How do you grip a protein surface where greasy side chains, charged groups and bare backbone lie side by side? A binder has to cover the nonpolar parts without stranding the polar ones away from water. Our target is a bacterial acylphosphatase, and our binder is a nanobody.

Here is the target: MHCLKAVVKGKVQGVYFRDFTRTQAIRLGLCGYAQNLESGTDVEVIAEGDKDILLEFLKLLRSGPPHAEVQEVEVSWSSTNGNYGDFHIKY

And here is the starting nanobody: EVQVVESGGGLVQPGGSLRLSCAASGFSPSDEVIQMGWYRQAPGNQHERVAIITYDGYTNYPDSVKGRFTISRDNAKNTGYLQMNSLKSEDTAVYYCATYIEYPSGEILKYWGQGTQVTVSS

Every structure you will see is computed, and every verdict on binding is a prediction from a modelled interface, with nothing measured. Residues are numbered sequentially along each chain, rather than by an antibody scheme. Each trial edits the best design so far, which we will call the working design.

## Trial 1: I52T

We begin in the binder's CDR2, where Ile52 rests against the target's Gly29. With I52T, the binder is predicted to hold more loosely than the working design. Thr52 finds no lasting contact, and the losses spread, including the salt bridge from binder Lys110 to target Asp86. Glycine offers only backbone to lean on, and threonine is probably too short and polar to cover it.

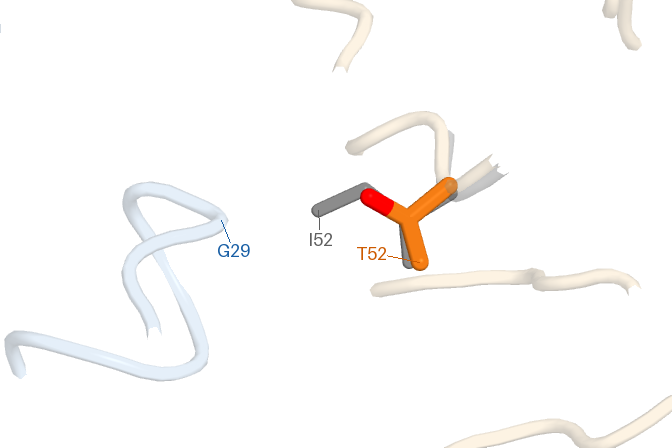
I52T beside target Gly29, with the old side chain in gray, the new one in orange and the target in blue. Only one of the repeated predictions is pictured each time, with dashes for its possible hydrogen bonds; the discussion ignores those that don't recur across predictions.

## Trial 2: T54D

Two residues along, binder Thr54 lies against target Leu28. Given T54D, the variant is expected to fall far short of the working design. No reliable bound pose emerges, so we can only infer the reason: pressing a carboxylate against leucine would strip away its water and offer nothing in return.

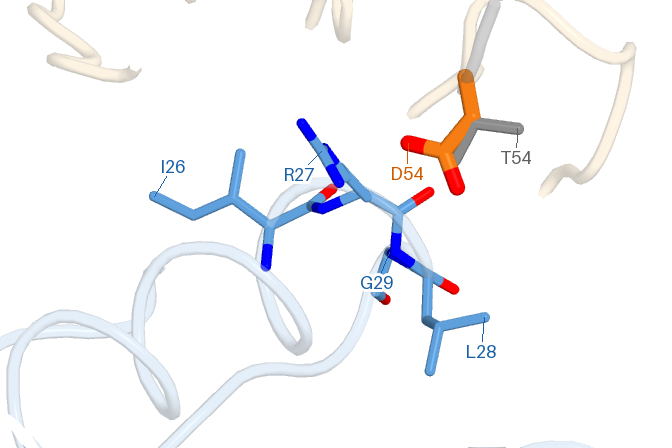
T54D laid onto the earlier design's pose, with target Ile26, Arg27, Leu28 and Gly29.

## Trial 3: I34Y

Now to CDR1, where Ile34 meets Ile26 on a target helix. Due to I34Y, the predicted interaction is severely undermined. The variant has no convincing placement on the target. Tyrosine offers plenty of nonpolar surface, but its long, rigid ring may simply not fit here.

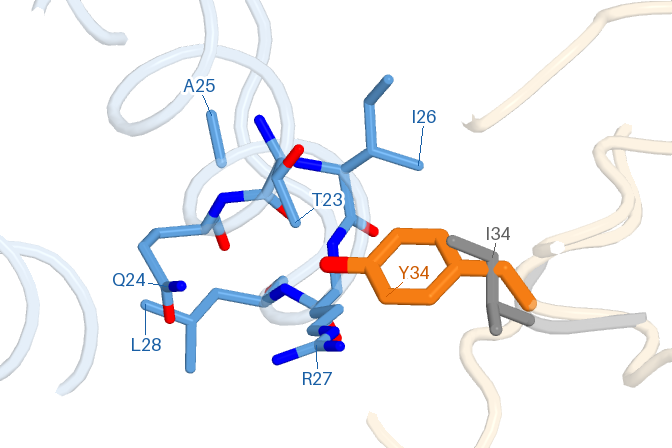
I34Y laid onto the earlier pose, alongside target residues Thr23 through Leu28.

## Trial 4: Y100R

The target's Ile26 also touches Tyr100, in the binder's CDR3. For Y100R, the prediction is a much looser binder, with no trustworthy pose to inspect. Plausibly, a flexible chain ending in a charge cannot replace the broad face that a ring presents to isoleucine.

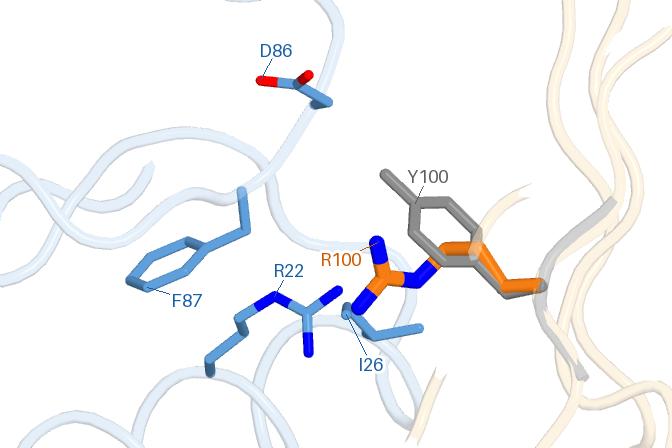
Y100R laid onto the earlier pose, with target Arg22, Ile26, Asp86 and Phe87.

## Trial 5: Y100L

What if that same tyrosine, against target Ile26, becomes a purely hydrocarbon side chain? Given Y100L, we expect binding far below that of the working design. Again there is no dependable pose. Since both leucine and arginine fare badly, the position seems to need the ring's shape and reach, beyond mere greasiness.

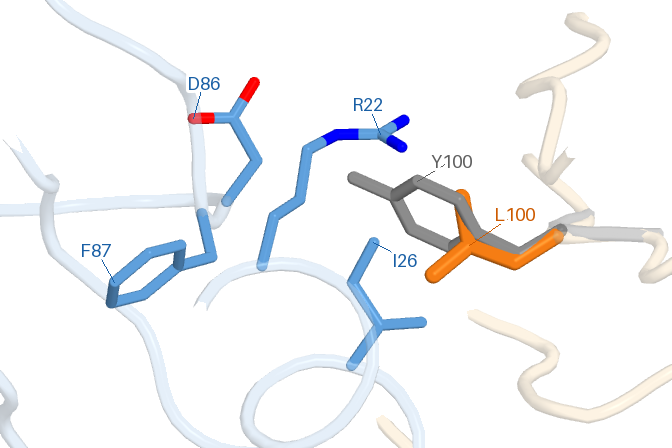
Y100L laid onto the earlier pose, among target Arg22, Ile26, Asp86 and Phe87.

## Trial 6: N60V and I108L

Here two edits arrive together. Asn60 in CDR2 just grazes target Met1, while Ile108 in CDR3 leans on target Thr23 and hydrogen-bonds through its backbone to target Arg22. Due to N60V and I108L, the modelled interaction is greatly weakened. No credible pose remains, and we cannot tell whether the cause is the lost amide, the moved branch point or both.

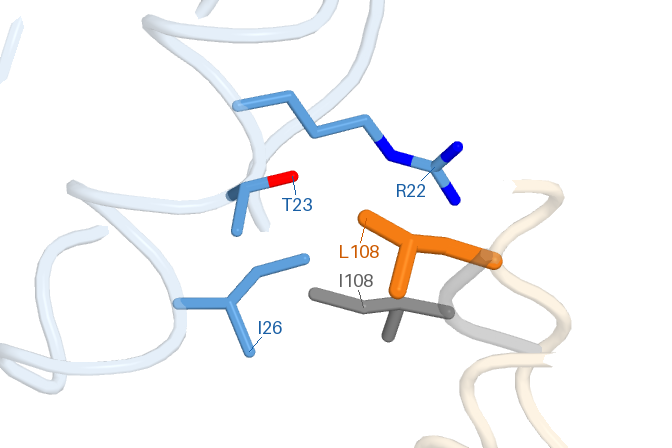
I108L, with target Arg22, Thr23 and Ile26.

## Trial 7: I34K

We return to binder Ile34 and its contact with target Ile26. With I34K, the computed hold is far looser than the working design's, and the pose is uncertain. Lysine would bring a positive charge beside a nonpolar side chain and close to target Arg27, and either could be costly.

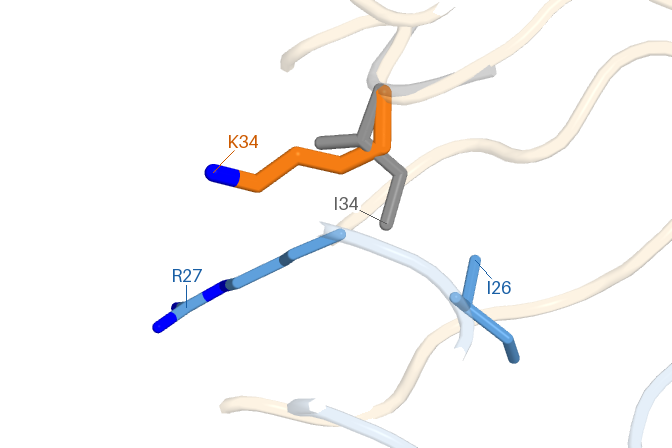
I34K laid onto the earlier pose, next to target Ile26 and Arg27.

## Trial 8: T54S

This edit removes a methyl group from binder Thr54, the neighbour of target Leu28. Given T54S, the variant is expected to surpass the working design, and we carry it forward. Ser54 keeps the leucine contact, and binder Asn60 gains a hydrogen bond to the backbone of target Glu48. Perhaps serine, smaller than threonine and free of aspartate's charge, lets CDR2 settle more closely.

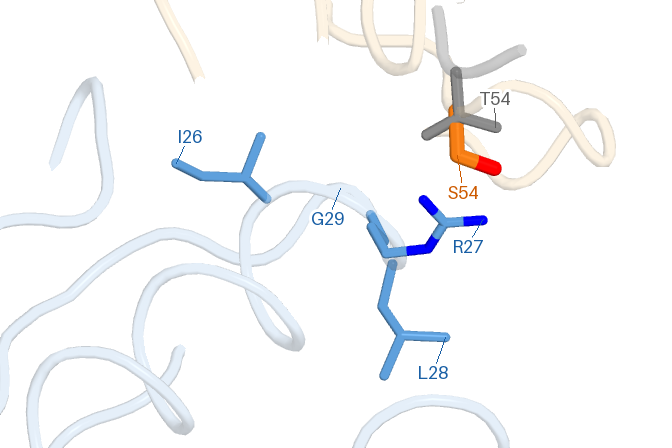
T54S, with target Ile26, Arg27, Leu28 and Gly29.

## Trial 9: E32I and N60S

Glu32 in CDR1 has no regular partner on the target, whereas binder Asn60 now hydrogen-bonds to the backbone of target Gly29 and Glu48. Due to E32I and N60S, the predicted interaction is undermined.

Ile32 remains out of contact, Ser60 bonds to target Asp50 instead, and the pose shifts. New contacts appear, including a salt bridge from binder Asp56 to target Arg27, but framework residues Tyr39 and Arg49 lose their hydrogen bonds to the backbone of target Gly85 and Tyr84, respectively. That looks like a poor exchange, though we cannot assign it to either edit alone.

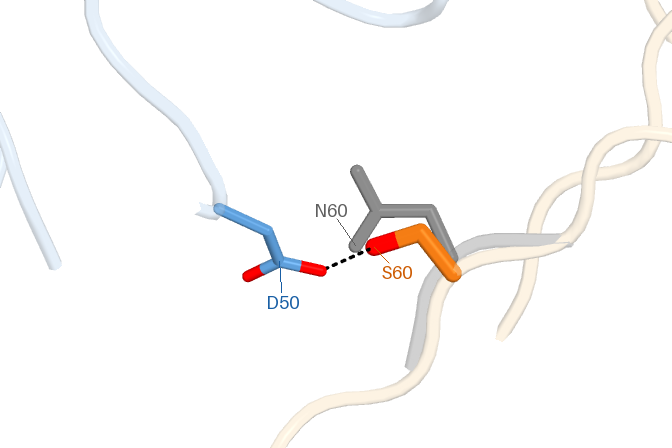
N60S near target Asp50, with the old binder laid onto the new pose.

## Trial 10: D56P and I108V

In the working design, Asp56 of CDR2 makes no steady contact, and binder Ile108 simply rests on target Thr23. With D56P and I108V, the binder is predicted to be tighter, so both edits stay.

Pro56 brushes target Arg27. Val108 keeps the Thr23 contact and regains the backbone hydrogen bond to target Arg22, although binder Asp63 loses a backbone bond to target Asn81. Proline may stiffen its loop, and valine may fit more snugly while keeping isoleucine's branching. The credit belongs to the pair.

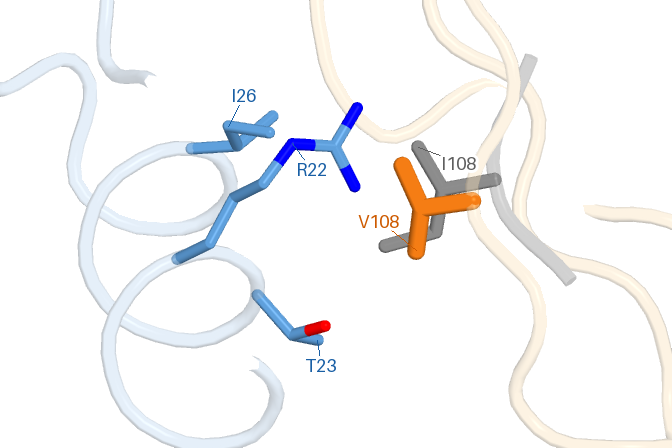
I108V, with target Arg22, Thr23 and Ile26.

## Trial 11: Y58I

Tyr58 in CDR2 lies across the target's Leu28 and Ile53. Given Y58I, the variant is expected to roughly equal the working design. Ile58 reaches both partners, and binder Ser54 adds a contact with target Arg27. Apparently nonpolar surface is enough here, with or without a ring. With no clear gain, Tyr58 stays.

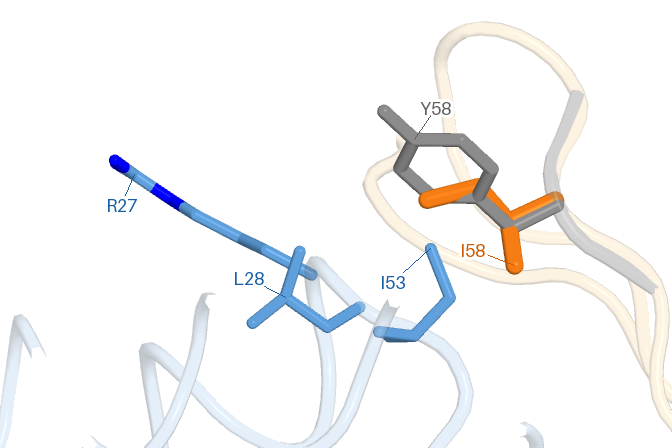
Y58I, with target Arg27, Leu28 and Ile53.

## Trial 12: Y58R

Take the same tyrosine, still on target Leu28 and Ile53, and make it arginine. Due to Y58R, the computed interaction is weakened. Arg58 keeps Ile53 and forms a salt bridge with target Glu56, but lets go of Leu28, while binder Arg49 loses touch with target Cys31. The new charge pair probably does not repay the lost packing.

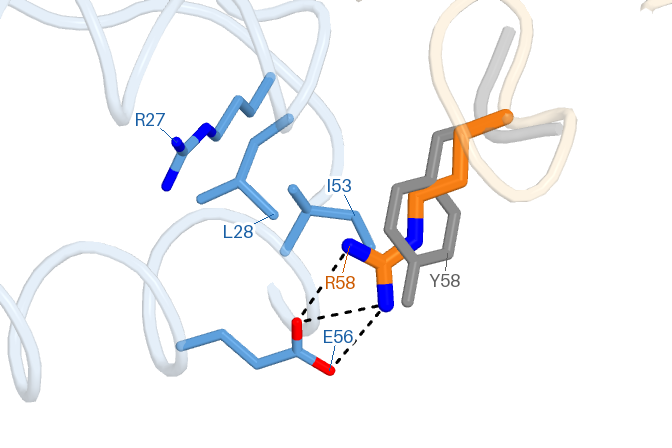
Y58R, with target Arg27, Leu28, Ile53 and Glu56.

## Trial 13: I34E

By now, binder Ile34 touches both Ile26 and Arg27 of the target. For I34E, the prediction is a looser binder. Glu34 lies against Arg27 without forming a salt bridge, and it gives up Ile26, which binder Val108 now reaches. The nearby positive charge may soften the penalty, but nonpolar contact seems to matter more.

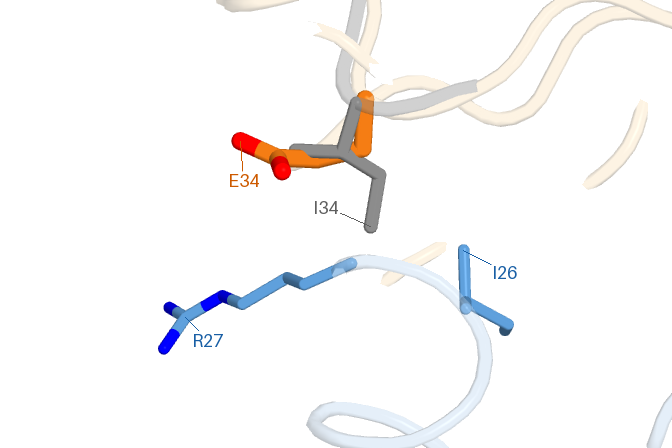
I34E beside target Ile26 and Arg27.

## Trial 14: I34P

Next, proline replaces that isoleucine against target Ile26 and Arg27. Given I34P, the variant is expected to outdo the working design, and it takes over that role. Pro34 preserves both contacts, and binder Val108 picks up target Ile26. We saw that addition with glutamate too, so it cannot be the whole explanation. Unlike tyrosine, lysine or glutamate, proline is compact and nonpolar, and it may also steady CDR1.

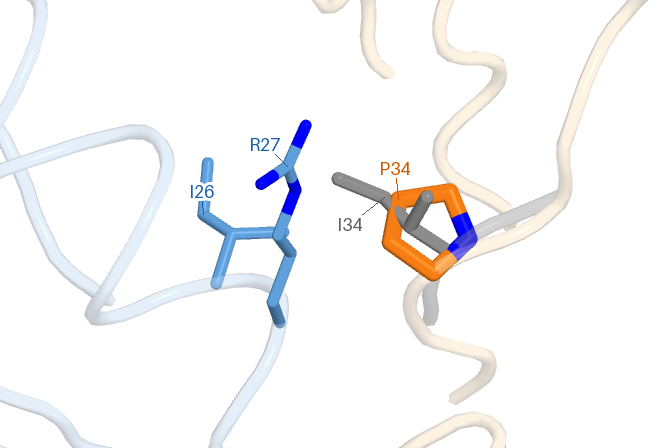
I34P beside target Ile26 and Arg27.

## Trial 15: P56S

Binder Pro56 makes only glancing contact with target Arg27. Due to P56S, the predicted interaction is badly undermined. Ser56 has no persistent partner, and binder Gln35 stops packing against target Ile26. These small changes hardly explain so large a drop, which suggests that proline matters by constraining the shape of CDR2.

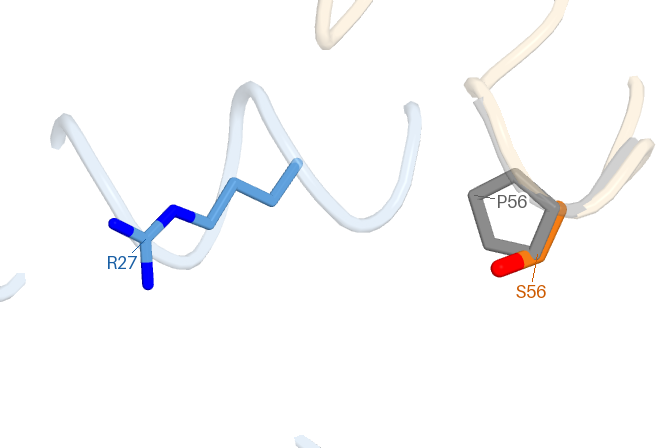
P56S near target Arg27.

## Trial 16: Y58R and L109K

Binder Tyr58 covers target Leu28 and Ile53, while Leu109 in CDR3 has no consistent target contact. With Y58R and L109K, the binder is predicted to be far looser than the working design.

Arg58 retains only Ile53, this time without a salt bridge, and Lys109 finds no partner. Binder Arg49, Ser54 and Asn60 also lose their links to target Cys31, Leu28 and Glu48, respectively. Y58R alone carried a smaller penalty, so L109K may add to the damage, but the working design has changed since that comparison.

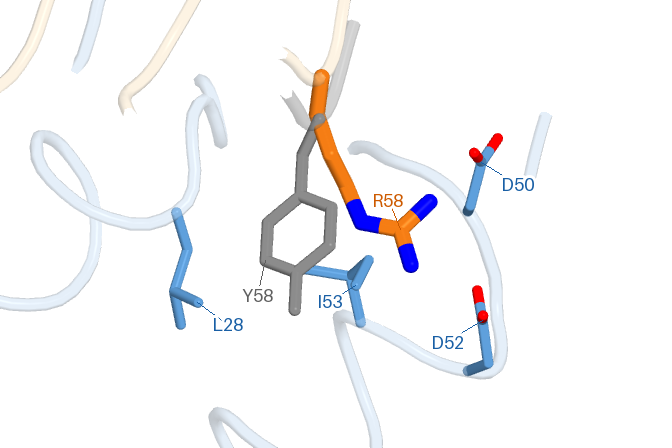
Y58R, with target Leu28, Asp50, Asp52 and Ile53.

## What this target wants

The best design overall comes from trial 14. It carries I34P, T54S, D56P and I108V, and it is predicted to bind far better than the start, with a confidently modelled interface.

Here is its sequence: EVQVVESGGGLVQPGGSLRLSCAASGFSPSDEVPQMGWYRQAPGNQHERVAIISYPGYTNYPDSVKGRFTISRDNAKNTGYLQMNSLKSEDTAVYYCATYIEYPSGEVLKYWGQGTQVTVSS

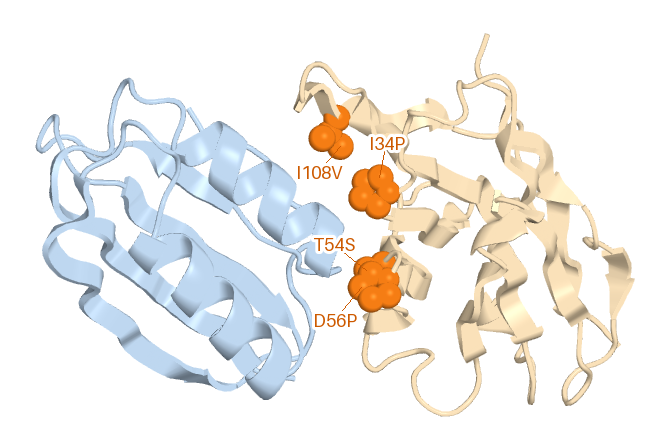
The whole final complex, with the target in pale blue, the binder in pale orange and side chains that differ from the start as orange spheres.

So what should you take away? The predictions favor close, uncharged packing around the target's Ile26 and Leu28. On the binder, that means a compact nonpolar residue at 34, preferably proline, the tyrosine ring at 100, and a small neutral serine at 54. Position 58 accepts tyrosine or isoleucine, and isoleucine at 52 covers target Gly29. Proline is favored at 56 despite its slight contact, and valine at 108 is supported in its company.

Around that centre, the favored model keeps a polar rim. Binder Gln35, Tyr39, Arg49 and Asn60 hydrogen-bond to the target's backbone, while binder Glu102 and Lys110 pair with target Arg27 and Asp86. None of these binder residues was edited alone, so their individual worth remains an inference.

The predictions argue against charge at binder positions 34, 54, 58 and 100, a bulky ring at 34, leucine at 100, threonine at 52 and serine at 56. And when an edit offers you a new salt bridge on this surface, look at what packing and backbone hydrogen bonds it gives up.